Researcher: A tyrosine on a strand, with an arginine beside it, marks this site on the Mu-like prophage FluMu N-terminal domain-containing protein from Paracoccaceae.

The target sequence is MAGLVKIAAIAAAGFYRAGQFWPHEGIVIDPDTLEPDVMERLRAEPRLHVEPAPDGETATEVVQADDALRARIKAAIGDLPADAFGSDGAPNLTPLRRALPEDAKRITAGLRDEIWADLKPAQQD

The starting minibinder is GPPPSAAAFGSAAGQDAIDDRYNILNQKLYQARLMAGTPLGRRYLKIYKKKYKAFKKYYEEYMRRKRAQ

This is the structural model for those sequences.
Amino acid sequence: MAGLVKIAAIAAAGFYRAGQFWPHEGIVIDPDTLEPDVMERLRAEPRLHVEPAPDGETATEVVQADDALRARIKAAIGDLPADAFGSDGAPNLTPLRRALPEDAKRITAGLRDEIWADLKPAQQD
Amino acid sequence: GPPPSAAAFGSAAGQDAIDDRYNILNQKLYQARLMAGTPLGRRYLKIYKKKYKAFKKYYEEYMRRKRAQ
Repeated sequence: MAGLVKIAAIAAAGFYRAGQFWPHEGIVIDPDTLEPDVMERLRAEPRLHVEPAPDGETATEVVQADDALRARIKAAIGDLPADAFGSDGAPNLTPLRRALPEDAKRITAGLRDEIWADLKPAQQD
Repeated sequence: GPPPSAAAFGSAAGQDAIDDRYNILNQKLYQARLMAGTPLGRRYLKIYKKKYKAFKKYYEEYMRRKRAQ
């Protein structure tokens, strides 16, 4: 994956920023899995090193699911056509990601399930 | 210090305040670990492990409530 970065805390103890602990030894991440303003804050943080990741590295999955992303997903689910829902009634990932192309990498099955559980009627009693 | 206000938790500044609380506790734990060969260091290690766990539980509960809104 082109464009991966390695983010490492300068301090040996590590450093907390953007709701995430950054170890001194570093984490390789895909910047496209983070909100652009979050990534900008991380690049601007003087206590973190943000560098291009070495070739052949794989990204650690760091999911940033803020309130704005959740609201966009909720709205998109409400606008999906009927054929975008599975047999269990839950929205399929592919149409949801297609509806939100700039968010696609952050729309995981786990996040979709969490949001859908909040939206569906309590009719399972 | 007191926990951040509810108005601060929904923003970048609110998250920074939470992260800064973690940073303070993490630095204290790190210093205590460096001193763990002494009775004072072992006492501080116990104190700050307890404070770190308490703050982590508070933050995780707060985030759970925010996500449910």

Modeller: The binder's first helix lies against those target residues, Tyr16 and Arg17. All structures here are computed, so every effect on binding is a prediction rather than a measurement. Each candidate is compared with the parent sequence, the best design so far.

Researcher: What comes of swapping the binder's Asp20 to Pro and Lys66 to Ala?

Modeller: A large predicted loss. Asp20 forms a salt bridge with target Arg17, while Lys66 only grazes target Asp67. Proline removes the charge and may distort the first helix, though the candidate has no reliable placement to inspect.

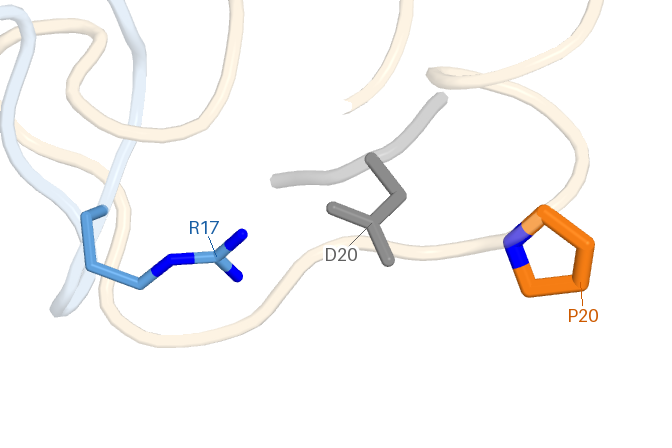
Asp20 to Pro near target Arg17, with the old side chain gray, the new one orange and target residues blue. Only one of the repeated predictions is pictured each time, with dashes for its possible hydrogen bonds; the discussion ignores those that don't recur across predictions.

Researcher: And Gln15 to Ser with Asp16 to Phe?

Modeller: That scores far below the parent sequence. Gln15 rests against target Ala18 and Gly19, and Asp16 pairs with target Arg17 and Arg41. The new contacts are uncertain, but phenylalanine cannot balance those positive charges.

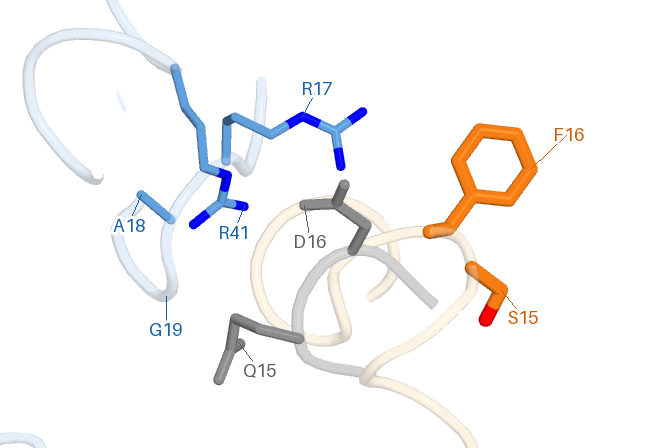
Gln15 to Ser and Asp16 to Phe beside target Arg17, Ala18, Gly19 and Arg41.

Researcher: How about Asp16 to Thr and Asn23 to Glu?

Modeller: The modelled interaction gets much weaker, with no settled arrangement. Threonine lacks Asp16's charge, and glutamate may be unable to reproduce Asn23's hydrogen bond to the backbone of target Tyr16.

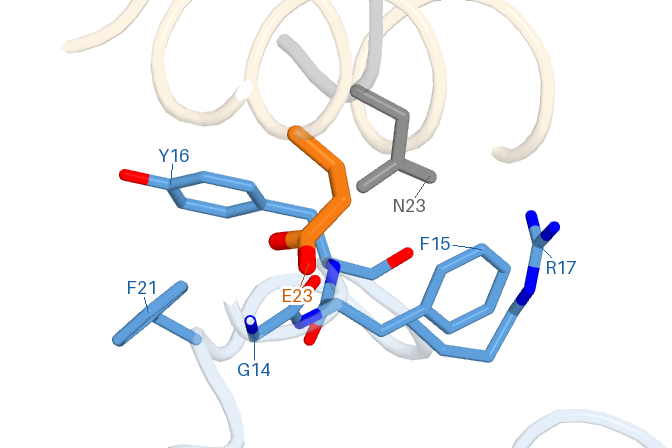
Asn23 to Glu beside target Phe15, Tyr16 and Arg17.

Researcher: Tyr30 to Lys with Arg67 to Phe?

Modeller: By the model, it is far less likely to bind. Tyr30 covers target Ala12 and Ala13, whereas Arg67 has no lasting partner. Lysine's position is unresolved, but its charge may suit that nonpolar loop poorly.

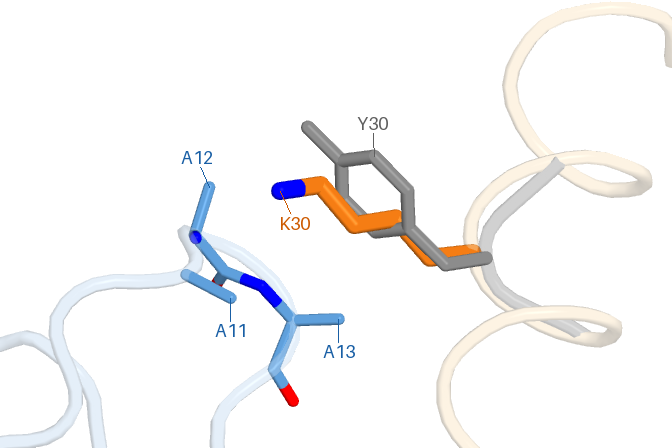
Tyr30 to Lys near target Ala11, Ala12 and Ala13.

Researcher: What about Asn26 to Trp and Tyr30 to Val?

Modeller: A predicted loss, without a dependable pose. Asn26 hydrogen-bonds to the backbone of target Ala13 and touches target Tyr16. Tryptophan may crowd that space, and valine may fall short of the alanines Tyr30 reaches.

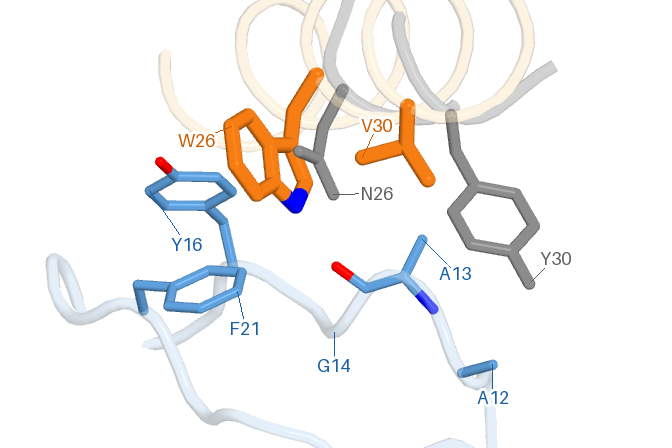
Asn26 to Trp and Tyr30 to Val beside target Ala12, Ala13 and Tyr16.

Researcher: Ala12 to Pro with Tyr44 to Lys?

Modeller: These swaps are expected to reduce affinity. Binder Ala12 leans on target Arg41, while Tyr44, in the second helix, makes no consistent contact. With no clear docking for the candidate, the cause stays open.

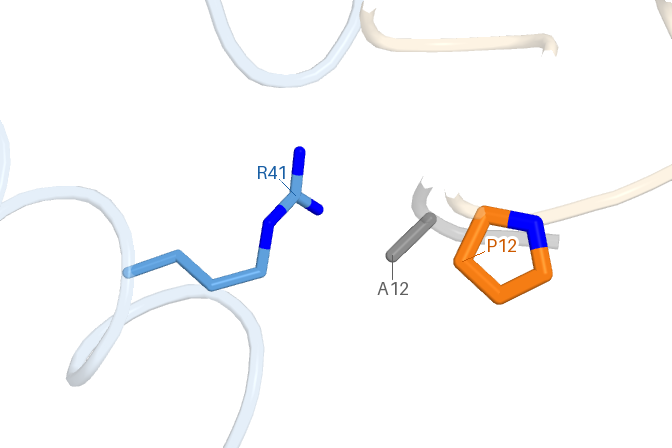
Binder Ala12 to Pro next to target Arg41.

Researcher: How do Tyr22 to Ala and Asn23 to Met fare?

Modeller: They score far below the parent sequence. Both original residues touch target Tyr16. The new geometry is uncertain, but alanine offers less surface, and methionine lacks asparagine's hydrogen-bonding amide.

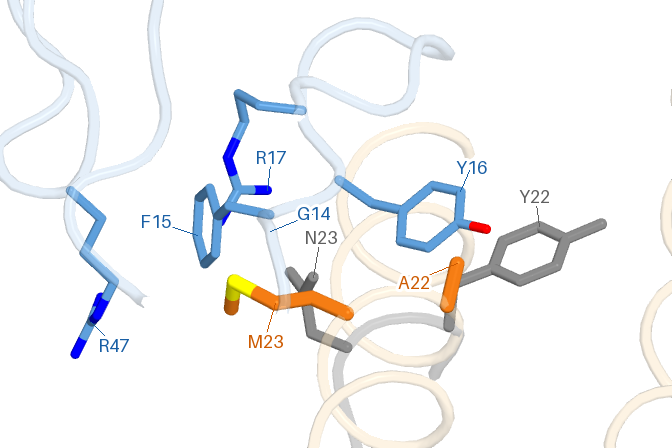
Tyr22 to Ala and Asn23 to Met around target Phe15, Tyr16 and Arg17.

Researcher: And Asp19 to Tyr with Asn23 to Tyr?

Modeller: The modelled interaction gets weaker and has no well-defined pose. Asp19 hydrogen-bonds to the target backbone at Ala18 and Gly19, as Asn23 does at Tyr16. Bulky rings probably cannot make those close approaches.

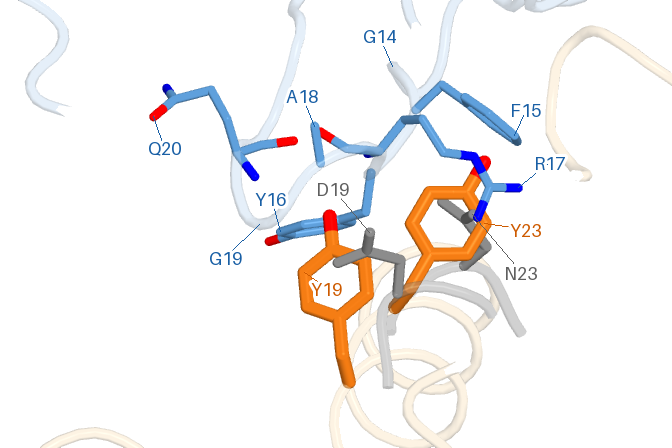
Asp19 to Tyr and Asn23 to Tyr along target Gly14 through Gln20.

Researcher: Gln15 to Thr and Asp16 to Glu?

Modeller: A large predicted loss, with the new contacts unresolved. Glutamate keeps the charge that pairs with target Arg17 and Arg41, so length may matter, or the cost may lie in replacing Gln15 against target Ala18 and Gly19.

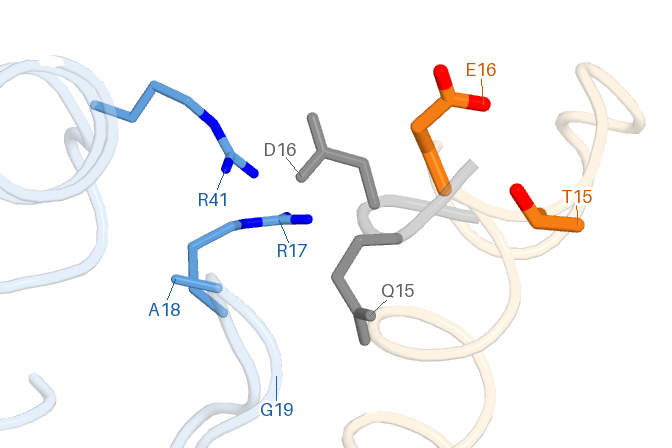
Gln15 to Thr and Asp16 to Glu near target Arg17, Ala18, Gly19 and Arg41.

Researcher: What does Ala12 to Pro do alongside Asp16 to Ala?

Modeller: That candidate is less likely to bind, by the model, and cannot be placed reliably. Both original residues meet target Arg41, and alanine cannot replace Asp16's salt bridges, a plausible cause.

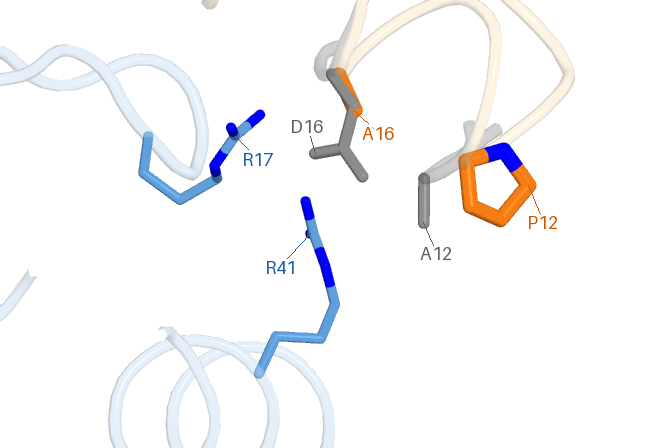
Binder Ala12 to Pro and Asp16 to Ala beside target Arg17 and Arg41.

Researcher: Tyr22 to Met with Tyr58 to Lys?

Modeller: A large predicted gain, and this becomes the parent sequence. Met22 lies against target Tyr16 as the tyrosine did, and neither residue at binder position 58 keeps a target contact. The binder shifts, bringing its second helix's Tyr59 onto target Tyr16 and Met63 onto target Gly19. Flexible methionine may permit that fit, but neither swap is tested alone.

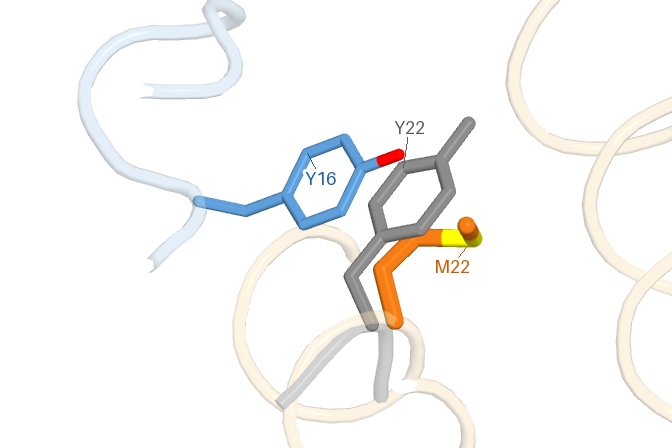
Tyr22 to Met against target Tyr16.

Researcher: How about Asp16 to Lys and Glu60 to Ile?

Modeller: They are expected to reduce affinity sharply, and no trustworthy pose emerges. Lysine would face target Arg17 and Arg41 with a like charge. Isoleucine forfeits Glu60's salt bridge to target Arg70, though it also removes a negative charge near target Asp67.

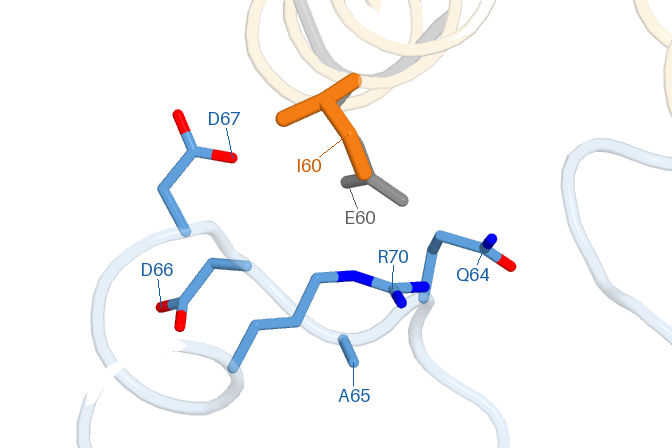
Glu60 to Ile near target Asp67 and Arg70.

Researcher: And Ala12 to Glu with Asn23 to Val?

Modeller: It scores far below the parent sequence, with its placement in doubt. Binder Ala12 now only brushes target Arg41, while Asn23 still bonds to the backbone of target Tyr16. Valine's side chain cannot, which may explain the drop.

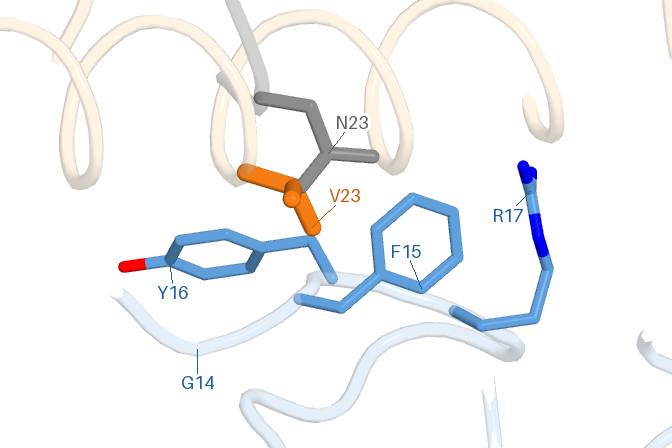
Asn23 to Val beside target Phe15 and Tyr16.

Researcher: Asp16 to Tyr and Met22 to Lys?

Modeller: The modelled interaction gets much weaker. The new contacts are unclear, but tyrosine gives up the salt bridges to the target's arginines, and lysine puts a charge where Met22 meets target Tyr16.

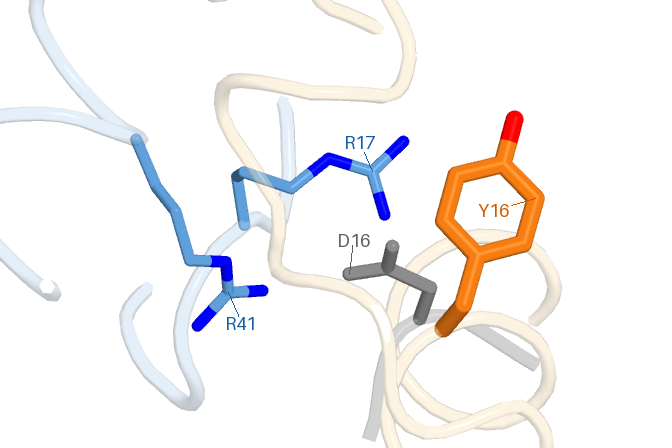
Asp16 to Tyr near target Arg17 and Arg41.

Researcher: What about Ala12 to Pro with Met63 to Asn?

Modeller: This scores above the parent sequence, so both swaps carry forward. Pro12 loses the faint touch on target Arg41, and Asn63 stays against target Gly19. Elsewhere, Asp19 gains a salt bridge to target Arg17, and Tyr59 a hydrogen bond to the backbone of target Gln20. Those may explain the gain, though neither swap can be credited alone.

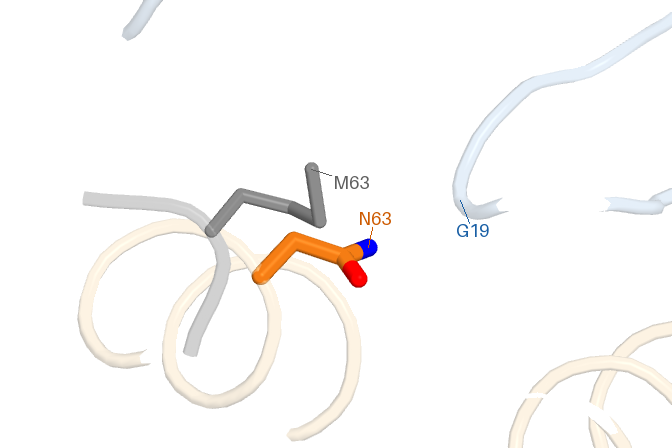
Met63 to Asn against target Gly19.

Researcher: Tyr59 to Leu and Arg67 to His?

Modeller: A large predicted loss. Leucine keeps none of Tyr59's contacts with target Tyr16, Gly19 and Gln20, while binder position 67 remains unengaged. The binder shifts, bringing Gln15 onto target Gly19 but breaking Glu60's salt bridge to target Arg70. The missing ring is the likelier cause.

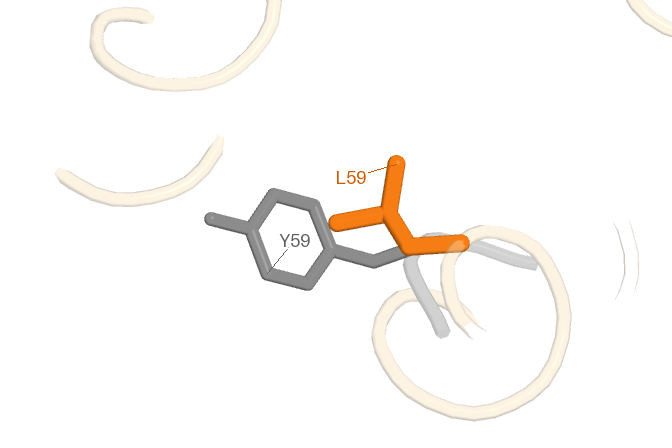
Tyr59 to Leu, with no target residue close enough to draw.

Researcher: And Met22 to Thr with Lys49 to His?

Modeller: By the model, it is much less likely to bind. Thr22 still touches target Tyr16, and His49, like the lysine, only skims the target near Pro121. But the binder moves, and target Tyr16 loses its hydrogen bond with Tyr52 and its contact with Tyr59. Short, branched threonine may seat the helices differently.

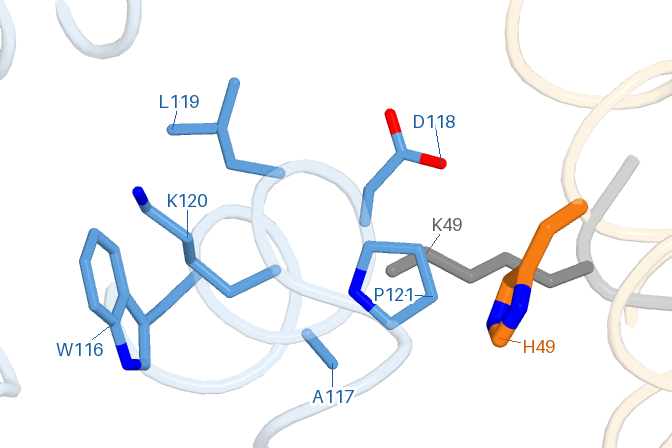
Lys49 to His near target Ala117, Asp118 and Pro121.

Researcher: How do Tyr30 to Phe and Tyr59 to Gln fare?

Modeller: They are expected to reduce affinity greatly. Phe30 still covers target Ala12 and Ala13, but Gln59 hardly reaches target Gly19, and the shifted binder loses Glu60's salt bridge. That points to Tyr59 without isolating it.

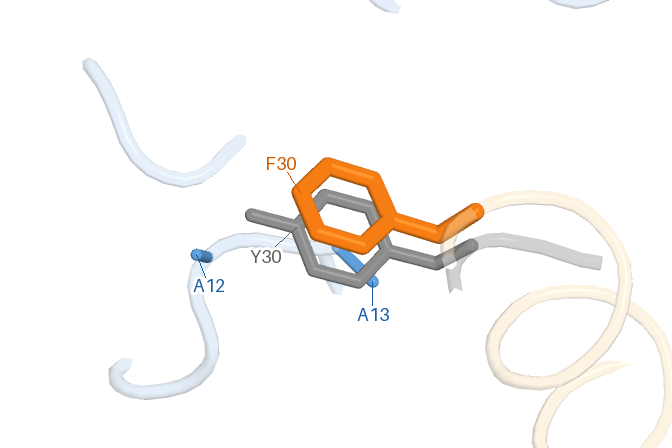
Tyr30 to Phe against target Ala12 and Ala13.

Researcher: Which design is best overall?

Modeller: The one carrying Ala12 to Pro, Tyr22 to Met, Tyr58 to Lys and Met63 to Asn. It scores far above the start, with a confidently predicted interface.

Its sequence is GPPPSAAAFGSPAGQDAIDDRMNILNQKLYQARLMAGTPLGRRYLKIYKKKYKAFKKKYEEYNRRKRAQ

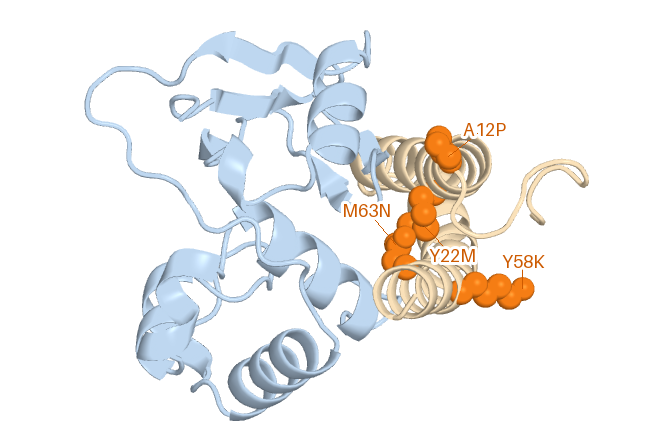
The final complex, with the target pale blue, the binder pale orange and side chains changed from the start as orange spheres.

Researcher: What does this target want from a binder?

Modeller: The predictions favor aspartates at binder positions 16, 19 and 20 around target Arg17, with Asp16 also reaching target Arg41. They favor small amides at 23 and 26 to bond with the target's backbone, and an aromatic ring at 30 over its alanine loop. Around target Tyr16, the preferred design has flexible, nonpolar Met22 plus Tyr52 and Tyr59, while its Lys56 and Glu60 pair with target Glu114 and Arg70.

Because the swaps come in pairs, individual roles remain inferences. Still, the predictions argue against replacing Asp16, even with glutamate, replacing Asn23 or Tyr59, or putting proline at position 20 in the middle of the binding helix.